Designing a minibinder against NrdR

The site on NrdR, a transcriptional repressor from Actinomycetes, posed a problem of mixed chemistry. Its helices presented nonpolar side chains among arginines, lysines and glutamates, so a binder had to cover greasy surface while leaving the charged groups access to water or a partner. The structures and outcomes described here were all computed predictions, and none was measured in a lab.

Target sequence: MEEPVLAVVKRSGVSEPFDRNKVIAGVRRACQGRPVDEGQLAVLAAKVEDAVRATGSAEVPSNEVGLAILGPLRYLDEVAYLRFASVYRSFSSAADFEKEIAELKRLRPASTAGGPPGEGAPGDDAGPVPPS

Starting binder, 86 residues: SEEKREDRKIILESIMNYLDIAEAFLGFEADEKELEEGKKIIKKAKKAKDKILEKALENDDYSDEVLEEMEKIFSEAKKFFKDIFQ

Co-folded model of the target and the binder:
């Protein structure tokens, strides 16, 4: 084992090892019907692990793992991002979805109106987001 | 408008996928007892969802009323998962 053990701590206090396969499984469900393949899912899961390890903690709250998925996922596929966010941000109504869709549209460059959402990977200099 | 209709379709599809995503992360978040309880709640909600989904697709209906009905079906599951993921 060449890397430190990373533990995910649930809110109850229960701890278990970080598992990329659980990240992949959750994101795969969000990507149902989307043009996302298993290689892209593996890359995303690696980015999520790197981001979580970059905090320097040996233990990470489970909700922080879920939140760490959102950034890379928005870059990968905006519809999958929306689906996943609905679970981890506890969307309660259609209005919550509409707010999030409006935010996604605000972050899109206007010059990409000809392309489908999530096709490109436009950078935004507004914040430190770890996806590349 | 056409853009607003597309947004509502995306919303309905996101609501339809909610249970599958939550189920995948239930094993990540929940202990063994919570996992078993969550699977029962998910199974119940999936049966109700399939009924509403069939009607919505047949009628090409992405109205607020359909979305509200789906949210009601998912309310028990959302309460359970809110406790788990929070």
């Amino acid at each position: 084992m060449e890397e430190p053990v990373l533990a995910v701590v649930k809110r109850s206090g229960v701890s278990e090892p970080f598992d990329r396969n659980k990240v992949i499984a959750g994101v795969r469900r969000a990507c149902q019907g989307r043009p996302v393949d298993e290689g892209q899912l593996a890359v995303l899961a690696a980015k999520v692990e790197d981001a979580v390890r970059a905090t320097g903690s040996a233990e990470v709250p489970s909700n922080e793992v879920g939140l760490a998925i959102l950034g890379p996922l928005r870059y990968l596929d905006e519809v999958a991002y929306l689906r996943f966010a609905s679970v981890y941000r506890s969307f309660s109504s259609a209005a919550d979805f509409e707010k999030e869709i409006a935010e996604l549209k605000r972050l899109r460059p206007a010059s990409t109106a000809g392309g489908p959402p999530g096709e490109g990977a436009p950078g935004d200099d507004a914040g430190p987001v770890p996806p590349s | 408008s056409e853009e607003k209709r597309e947004d509502r379709k995306i919303i309905l599809e996101s609501i339809m996928n909610y249970l599958d995503i939550a189920e995948a992360f239930l094993g990540f978040e929940a202990d063994e007892k919570e996992l078993e309880e969550g699977k029962k709640i998910i199974k119940k909600a999936k049966k109700a969802k399939d009924k509403i989904l069939e009607k919505a697709l047949e009628n090409d209906d992405y109205s607020d009323e359909v979305l509200e009905e789906m949210e009601k079906i998912f309310s028990e599951a959302k309460k359970f998962f809110k406790d788990i993921f929070q």

The starting binder met NrdR mainly through its first and third helices. Each variant was made from, and compared with, the best design up to that point, called the working design. Residues of NrdR are marked as the target's, and all others belong to the binder.

In the variant with I15V and N17G, the predicted interaction with the target was weakened, and both mutations were dropped. In helix 1, I15 had rested against target F97 and N17 against target R83. The variant could not be placed reliably, so its contacts were unknown. Valine may have been too short to reach the aromatic ring, or glycine may have loosened the helix.

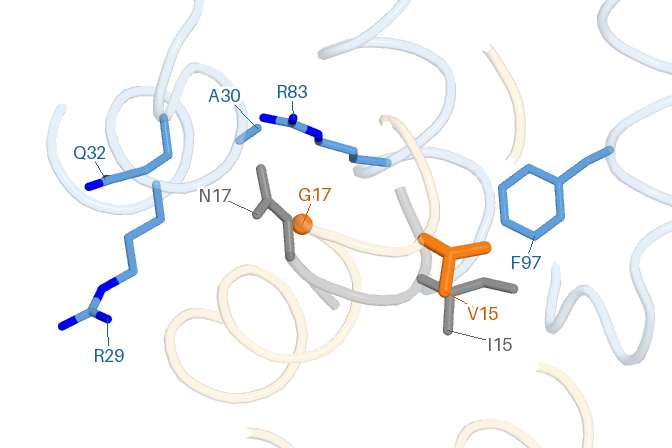
I15V and N17G near target R83 and F97, with old side chains in gray, new ones in orange and target residues in blue. Dashes in these pictures mark polar contacts in a single prediction; some don't hold up in repeat predictions, and the text doesn't count them.

Against the working design, the variant with E3D and I11F lost on predicted affinity and was set aside. Early in helix 1, E3 had formed a salt bridge with target K105, while I11 had lain against target F97 and I101. No dependable binding position emerged afterward. The shorter aspartate might have missed the lysine, and phenylalanine might have crowded a space that suited isoleucine, but the two effects could not be separated.

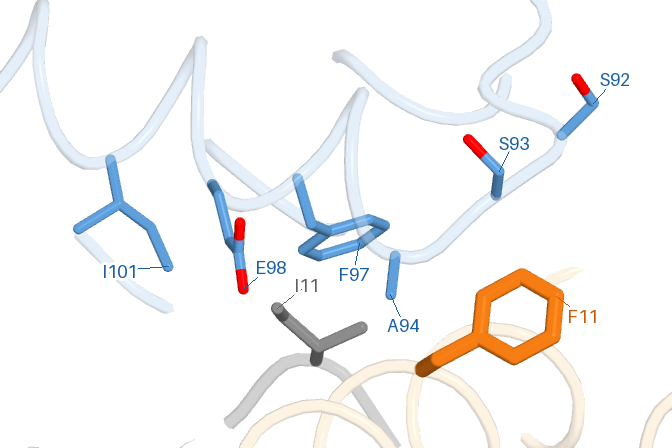
I11F beside target A94, F97, E98 and I101.

In this binder, Y18F with D83P boosted predicted binding, and both entered the working design. F18 in helix 1 covered target S86 and V87 as tyrosine had, without a hydroxyl to accommodate. D83 in helix 3 had lacked a consistent partner, whereas P83 formed a backbone hydrogen bond with target R11. Elsewhere, N17 gained a hydrogen bond to the backbone of target R29, and the F28 backbone gained one to target K10, although contacts with target V79 and I69 were lost. Either mutation, or both, could have supplied the benefit.

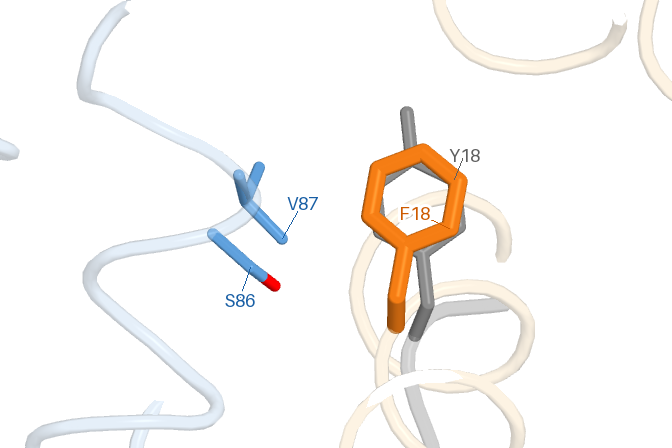
Y18F beside target S86 and V87.

I10R greatly weakened predicted binding and was discarded. In the working design, this helix 1 isoleucine had leaned on target I101, and with arginine the placement of the binder became uncertain. A plausible reading was that a nonpolar contact had been exchanged for a positive charge unfavorably close to target K105.

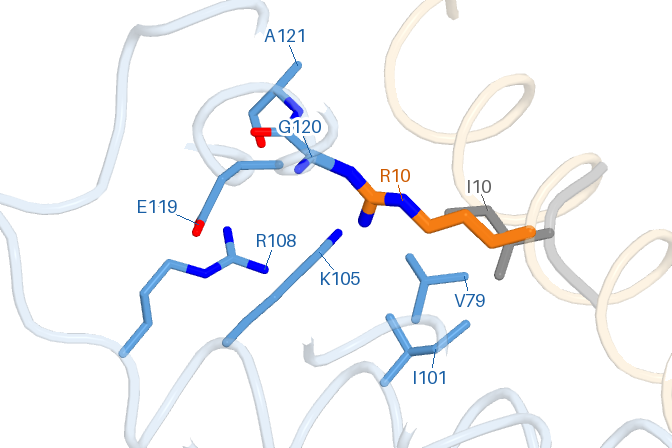
I10R with target V79, I101, K105 and R108.

In the variant with D7Y and E34Y, the modelled interaction was much weaker, and neither mutation was kept. D7 in helix 1 had touched target I101 and paired with target K105, while E34 in helix 2 had paired with target R11. The new complex was too uncertain to interpret. Neutral tyrosines could not have replaced either salt bridge, so lost charge pairing was a likely cause, perhaps compounded by their bulk.

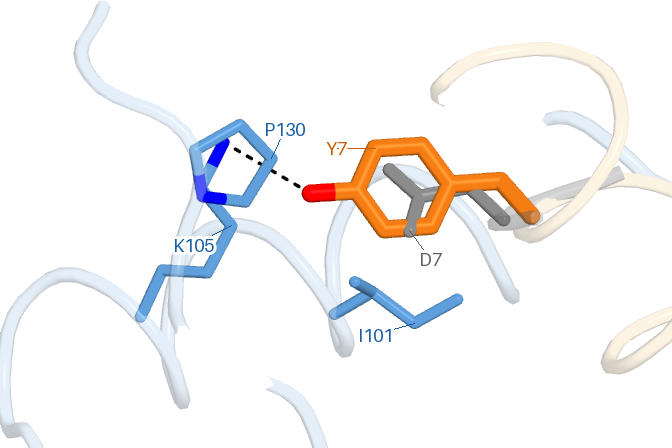
D7Y near target I101 and K105.

Against the working design, the variant with D20W and E29H lost on computed affinity and was dropped. Both sites lay in helix 1. W20 settled against target R29 and Q32, which aspartate had only grazed, and H29 kept the hydrogen bond to target S62 while adding one to target Y88. Among other shifts, F25 lost its contact with target Y88, and N17 its hydrogen bond to target R29. The fuller contacts at the mutated sites did not explain the decline.

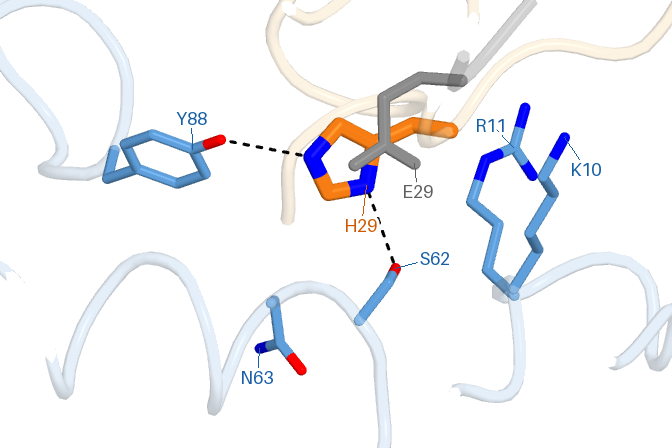
E29H among target K10, S62, N63 and Y88.

In this binder, N17D with I84E sharply reduced predicted binding, and the pair was rejected. N17 had touched target R83 and hydrogen-bonded to the backbone of target R29, while I84 in helix 3 had only brushed target R11. No trustworthy complex was obtained. Aspartate lacks the amide that lets asparagine donate a hydrogen bond, and a charge in place of I84 may have disturbed the binder's own packing.

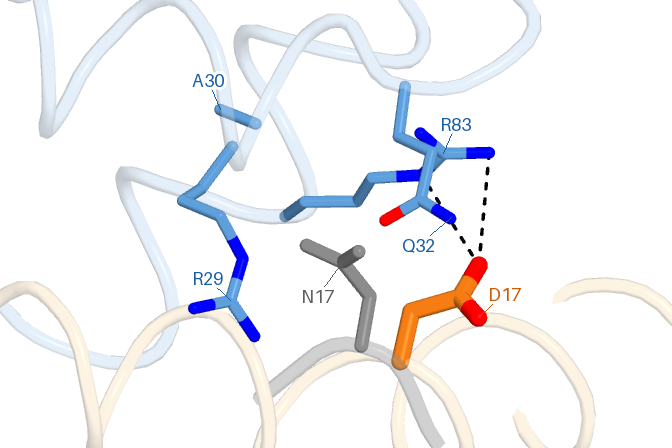
N17D near target R29, A30, Q32 and R83.

F74I weakened predicted binding, so phenylalanine stayed. From helix 3, its ring had reached target S86, F91, S92, S93 and F97, whereas isoleucine made no lasting contact with the target. Because this mutation was made alone, it gave good reason to think that the reach and broad face of the ring mattered in this partly aromatic patch.

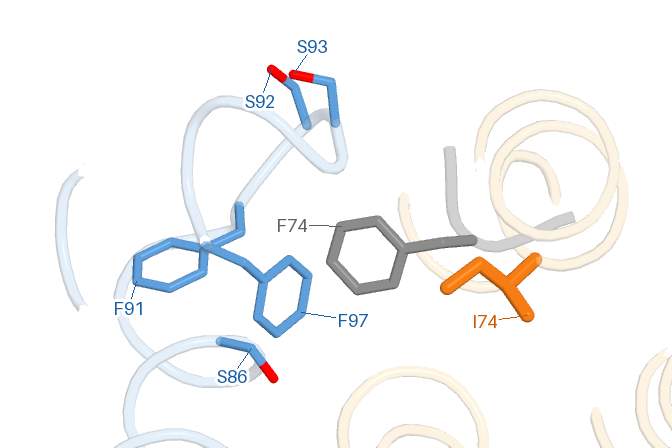
F74I with target S86, F91, S92, S93 and F97.

In the F25M variant, the predicted interaction with the target was strengthened, and the mutation was carried forward. M25 in helix 1 met the same target residues as phenylalanine had: G26, F84 and Y88. Elsewhere, F28 gained contacts with target S62 and V65, and I11 with target A94, while a few others were lost. The flexible methionine may have fitted this nonpolar spot more easily and let the helix settle, though its unchanged partners left that an inference.

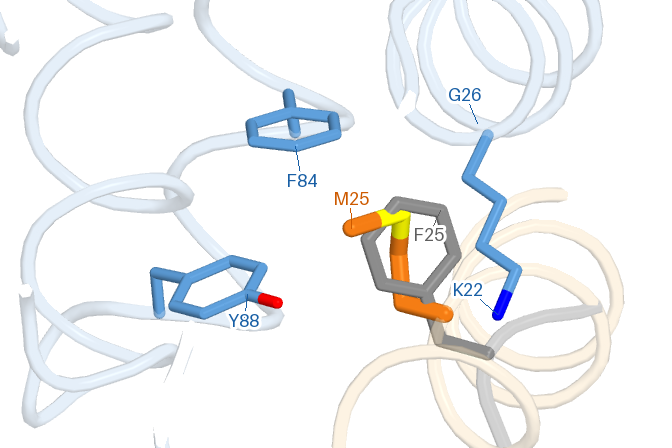
F25M beside target K22, G26, F84 and Y88.

Against the working design, the N17Y variant roughly tied on predicted affinity and was not adopted. Tyrosine gave up the hydrogen bond to the backbone of target R29, stayed against target R83 and added a contact with target Q32. That hydrogen bond therefore seemed dispensable, or at least replaceable by packing.

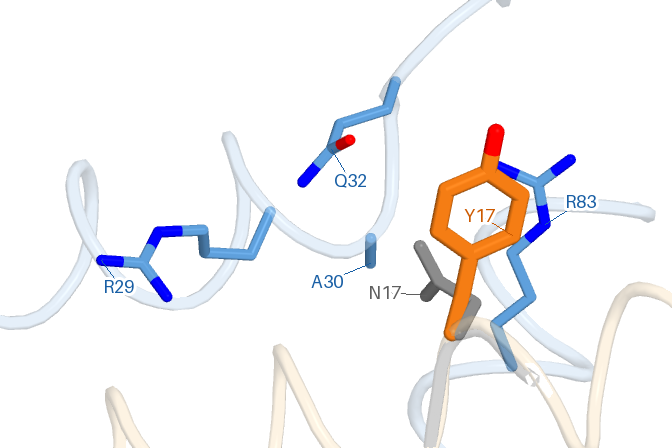
N17Y near target R29, Q32 and R83.

In this binder, I21Y with E71I greatly reduced predicted binding, and both were dropped. I21 in helix 1 had nestled among target R29, A30, R83, F84 and V87. E71 in helix 3 had lain against target S93 and A94, hydrogen-bonding to the backbone of the latter. The variant had no well-defined position on the target. Tyrosine may have been too large for so enclosed a site, and the isoleucine side chain could not have kept the hydrogen bond.

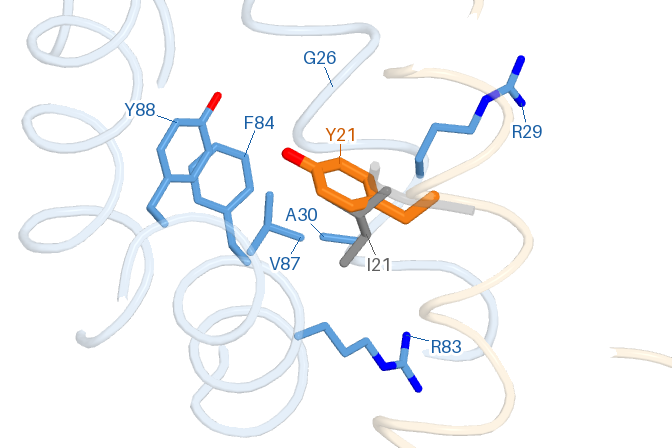
I21Y among target R29, A30, R83, F84 and V87.

Together, S14A, N17A and E29A improved predicted binding, and all three helix 1 mutations joined the working design. A14 kept serine's contact with target F97 and added target R83. A17 still touched target R83 but lost the hydrogen bond to target R29. A29 gave up hydrogen bonds to target S62 and Y88 and merely skimmed the surface. K78 also regained a hydrogen bond to the backbone of target V87. Alanine favors helices and is cheap to strip of water, which may have outweighed the lost polar contacts, but no single mutation could be credited.

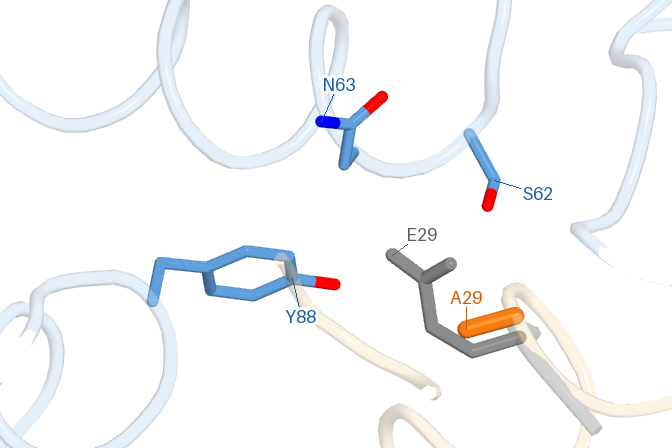
E29A beside target S62, N63 and Y88.

In the F18L variant, the computed interaction was weakened, and F18 was retained. Phenylalanine had spanned target S86 and V87, but leucine reached only the valine. Contacts also shifted along helix 1, with A17 leaving target R83 and M25 trading target G26 for target V87. Nonpolar character alone was apparently insufficient here, and the larger ring probably helped to seat the helix.

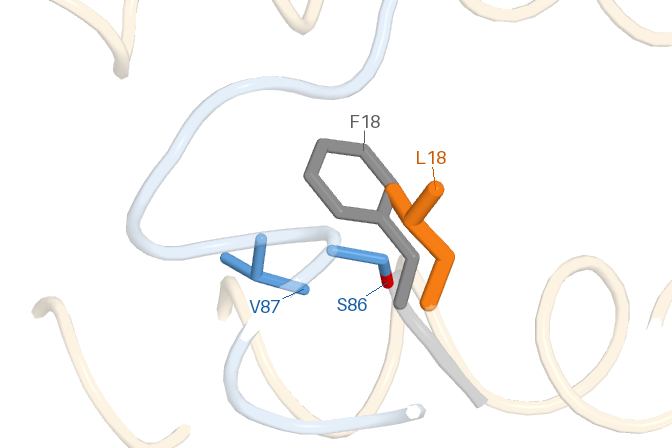
F18L beside target S86 and V87.

Against the working design, the variant with D7W, A22R and K78E lost heavily on predicted affinity and was discarded. W7 lay against target A94 and E98, abandoning target I101 and the salt bridge with target K105. R22 in helix 1 hydrogen-bonded to the backbone of target V87, a residue that alanine had hardly reached. In helix 3, K78 had donated hydrogen bonds to the backbone of target S86, V87 and R89, and E78 kept none of them. Carbonyls at the end of a target helix suit a positive side chain, so this charge reversal was a plausible contributor, as was the lost salt bridge.

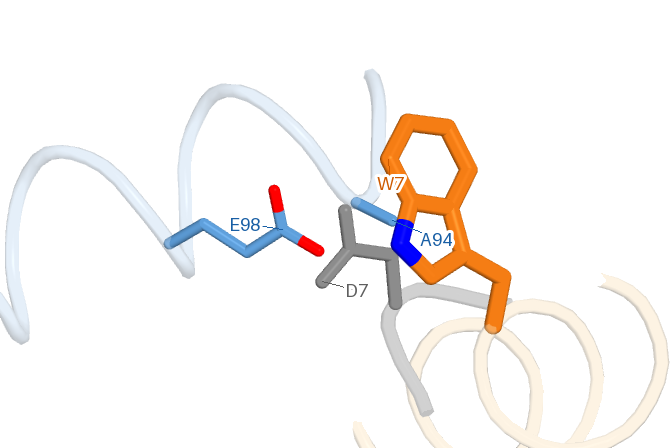
D7W near target A94 and E98, with the old binder superimposed on the new pose.

In this binder, K46F with F81L did not appreciably alter predicted binding, and the working design stayed as it was. Neither position 46 in helix 2 nor position 81 in helix 3 engaged the target consistently, before or after. That fitted the neutral result, although K78 did lose its hydrogen bond to target V87.

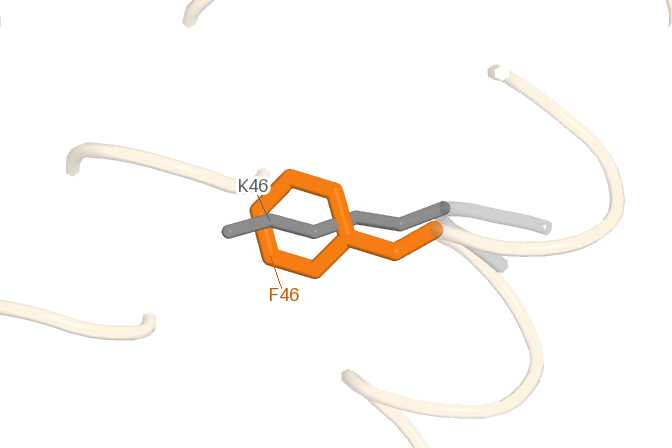
K46F, with no target residue near enough to be shown.

Together, A29R, D31W and E71I severely weakened predicted binding and were not kept. R29 of the binder only grazed target K10, and W31, in the loop after helix 1, touched target S12 as aspartate had. I71 stayed against target S93 and A94 and added target F97, but lost the hydrogen bond to the backbone of target A94. E71I had now appeared in two much poorer variants, which cast suspicion on it, although neither tested it alone.

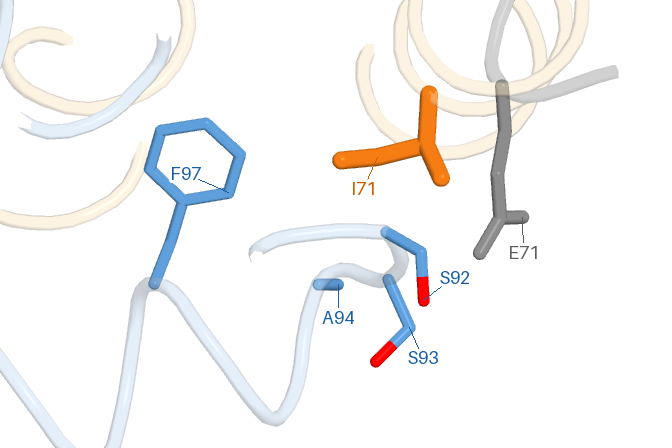
E71I with target S92, S93, A94 and F97.

In the variant with G27P and F28I, the predicted interaction was essentially preserved, and the pair was not adopted. Near the end of helix 1, P27 kept the backbone hydrogen bond to target K10 and added a contact with target K22. F28 had touched target V8, K22, S62 and V65, whereas I28 touched target K22 and V23. This end of the helix seemed to accept another packing arrangement, though opposing effects might have cancelled.

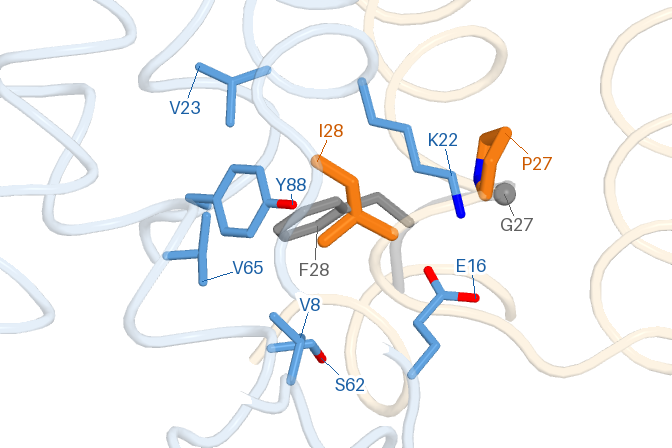
G27P and F28I near target V8, K22, V23, S62 and V65.

The best design overall carried S14A, N17A, Y18F, F25M, E29A and D83P. It was predicted to bind far better than the starting binder, and its interface was modelled with confidence.

Final sequence: SEEKREDRKIILEAIMAFLDIAEAMLGFAADEKELEEGKKIIKKAKKAKDKILEKALENDDYSDEVLEEMEKIFSEAKKFFKPIFQ

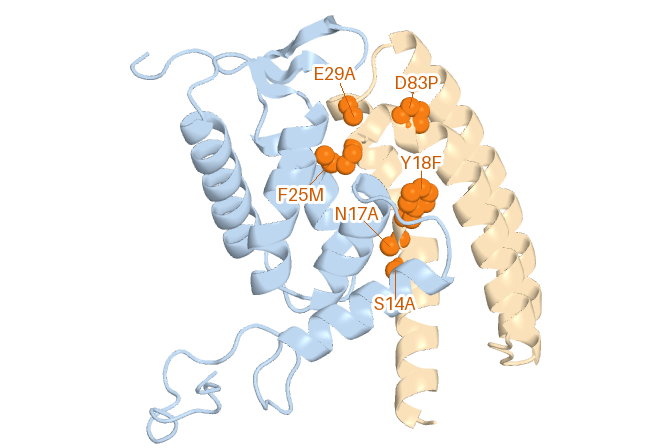
The whole final complex, with the target in pale blue, the binder in pale orange and side chains that differ from the start as orange spheres.

Overall, the predictions favored a nonpolar face along helix 1. I11 and I15 met target F97, F18 covered target S86 and V87, I21 sat among target A30, F84 and V87, and M25 met target F84 and Y88. F74 extended that face from helix 3 toward target F91 and F97. Single mutations gave the clearest preferences: phenylalanine over a smaller aliphatic side chain at 18 and 74, methionine over phenylalanine at 25, and isoleucine over arginine at 10. Alanines at 14, 17 and 29 were favored as a group, and proline at 83 was assessed only alongside Y18F.

Around that face, the favored designs kept acidic E3 and D7 near target K105, E13 near target R83 and E34 near target R11, with E71 and K78 hydrogen-bonding to the target backbone. On the less direct evidence of combined mutations, the predictions argued against aromatic replacements for the acids at 7 and 34, a nonpolar residue at 71, a negative charge at 78, and bulky rings at 11 or 21.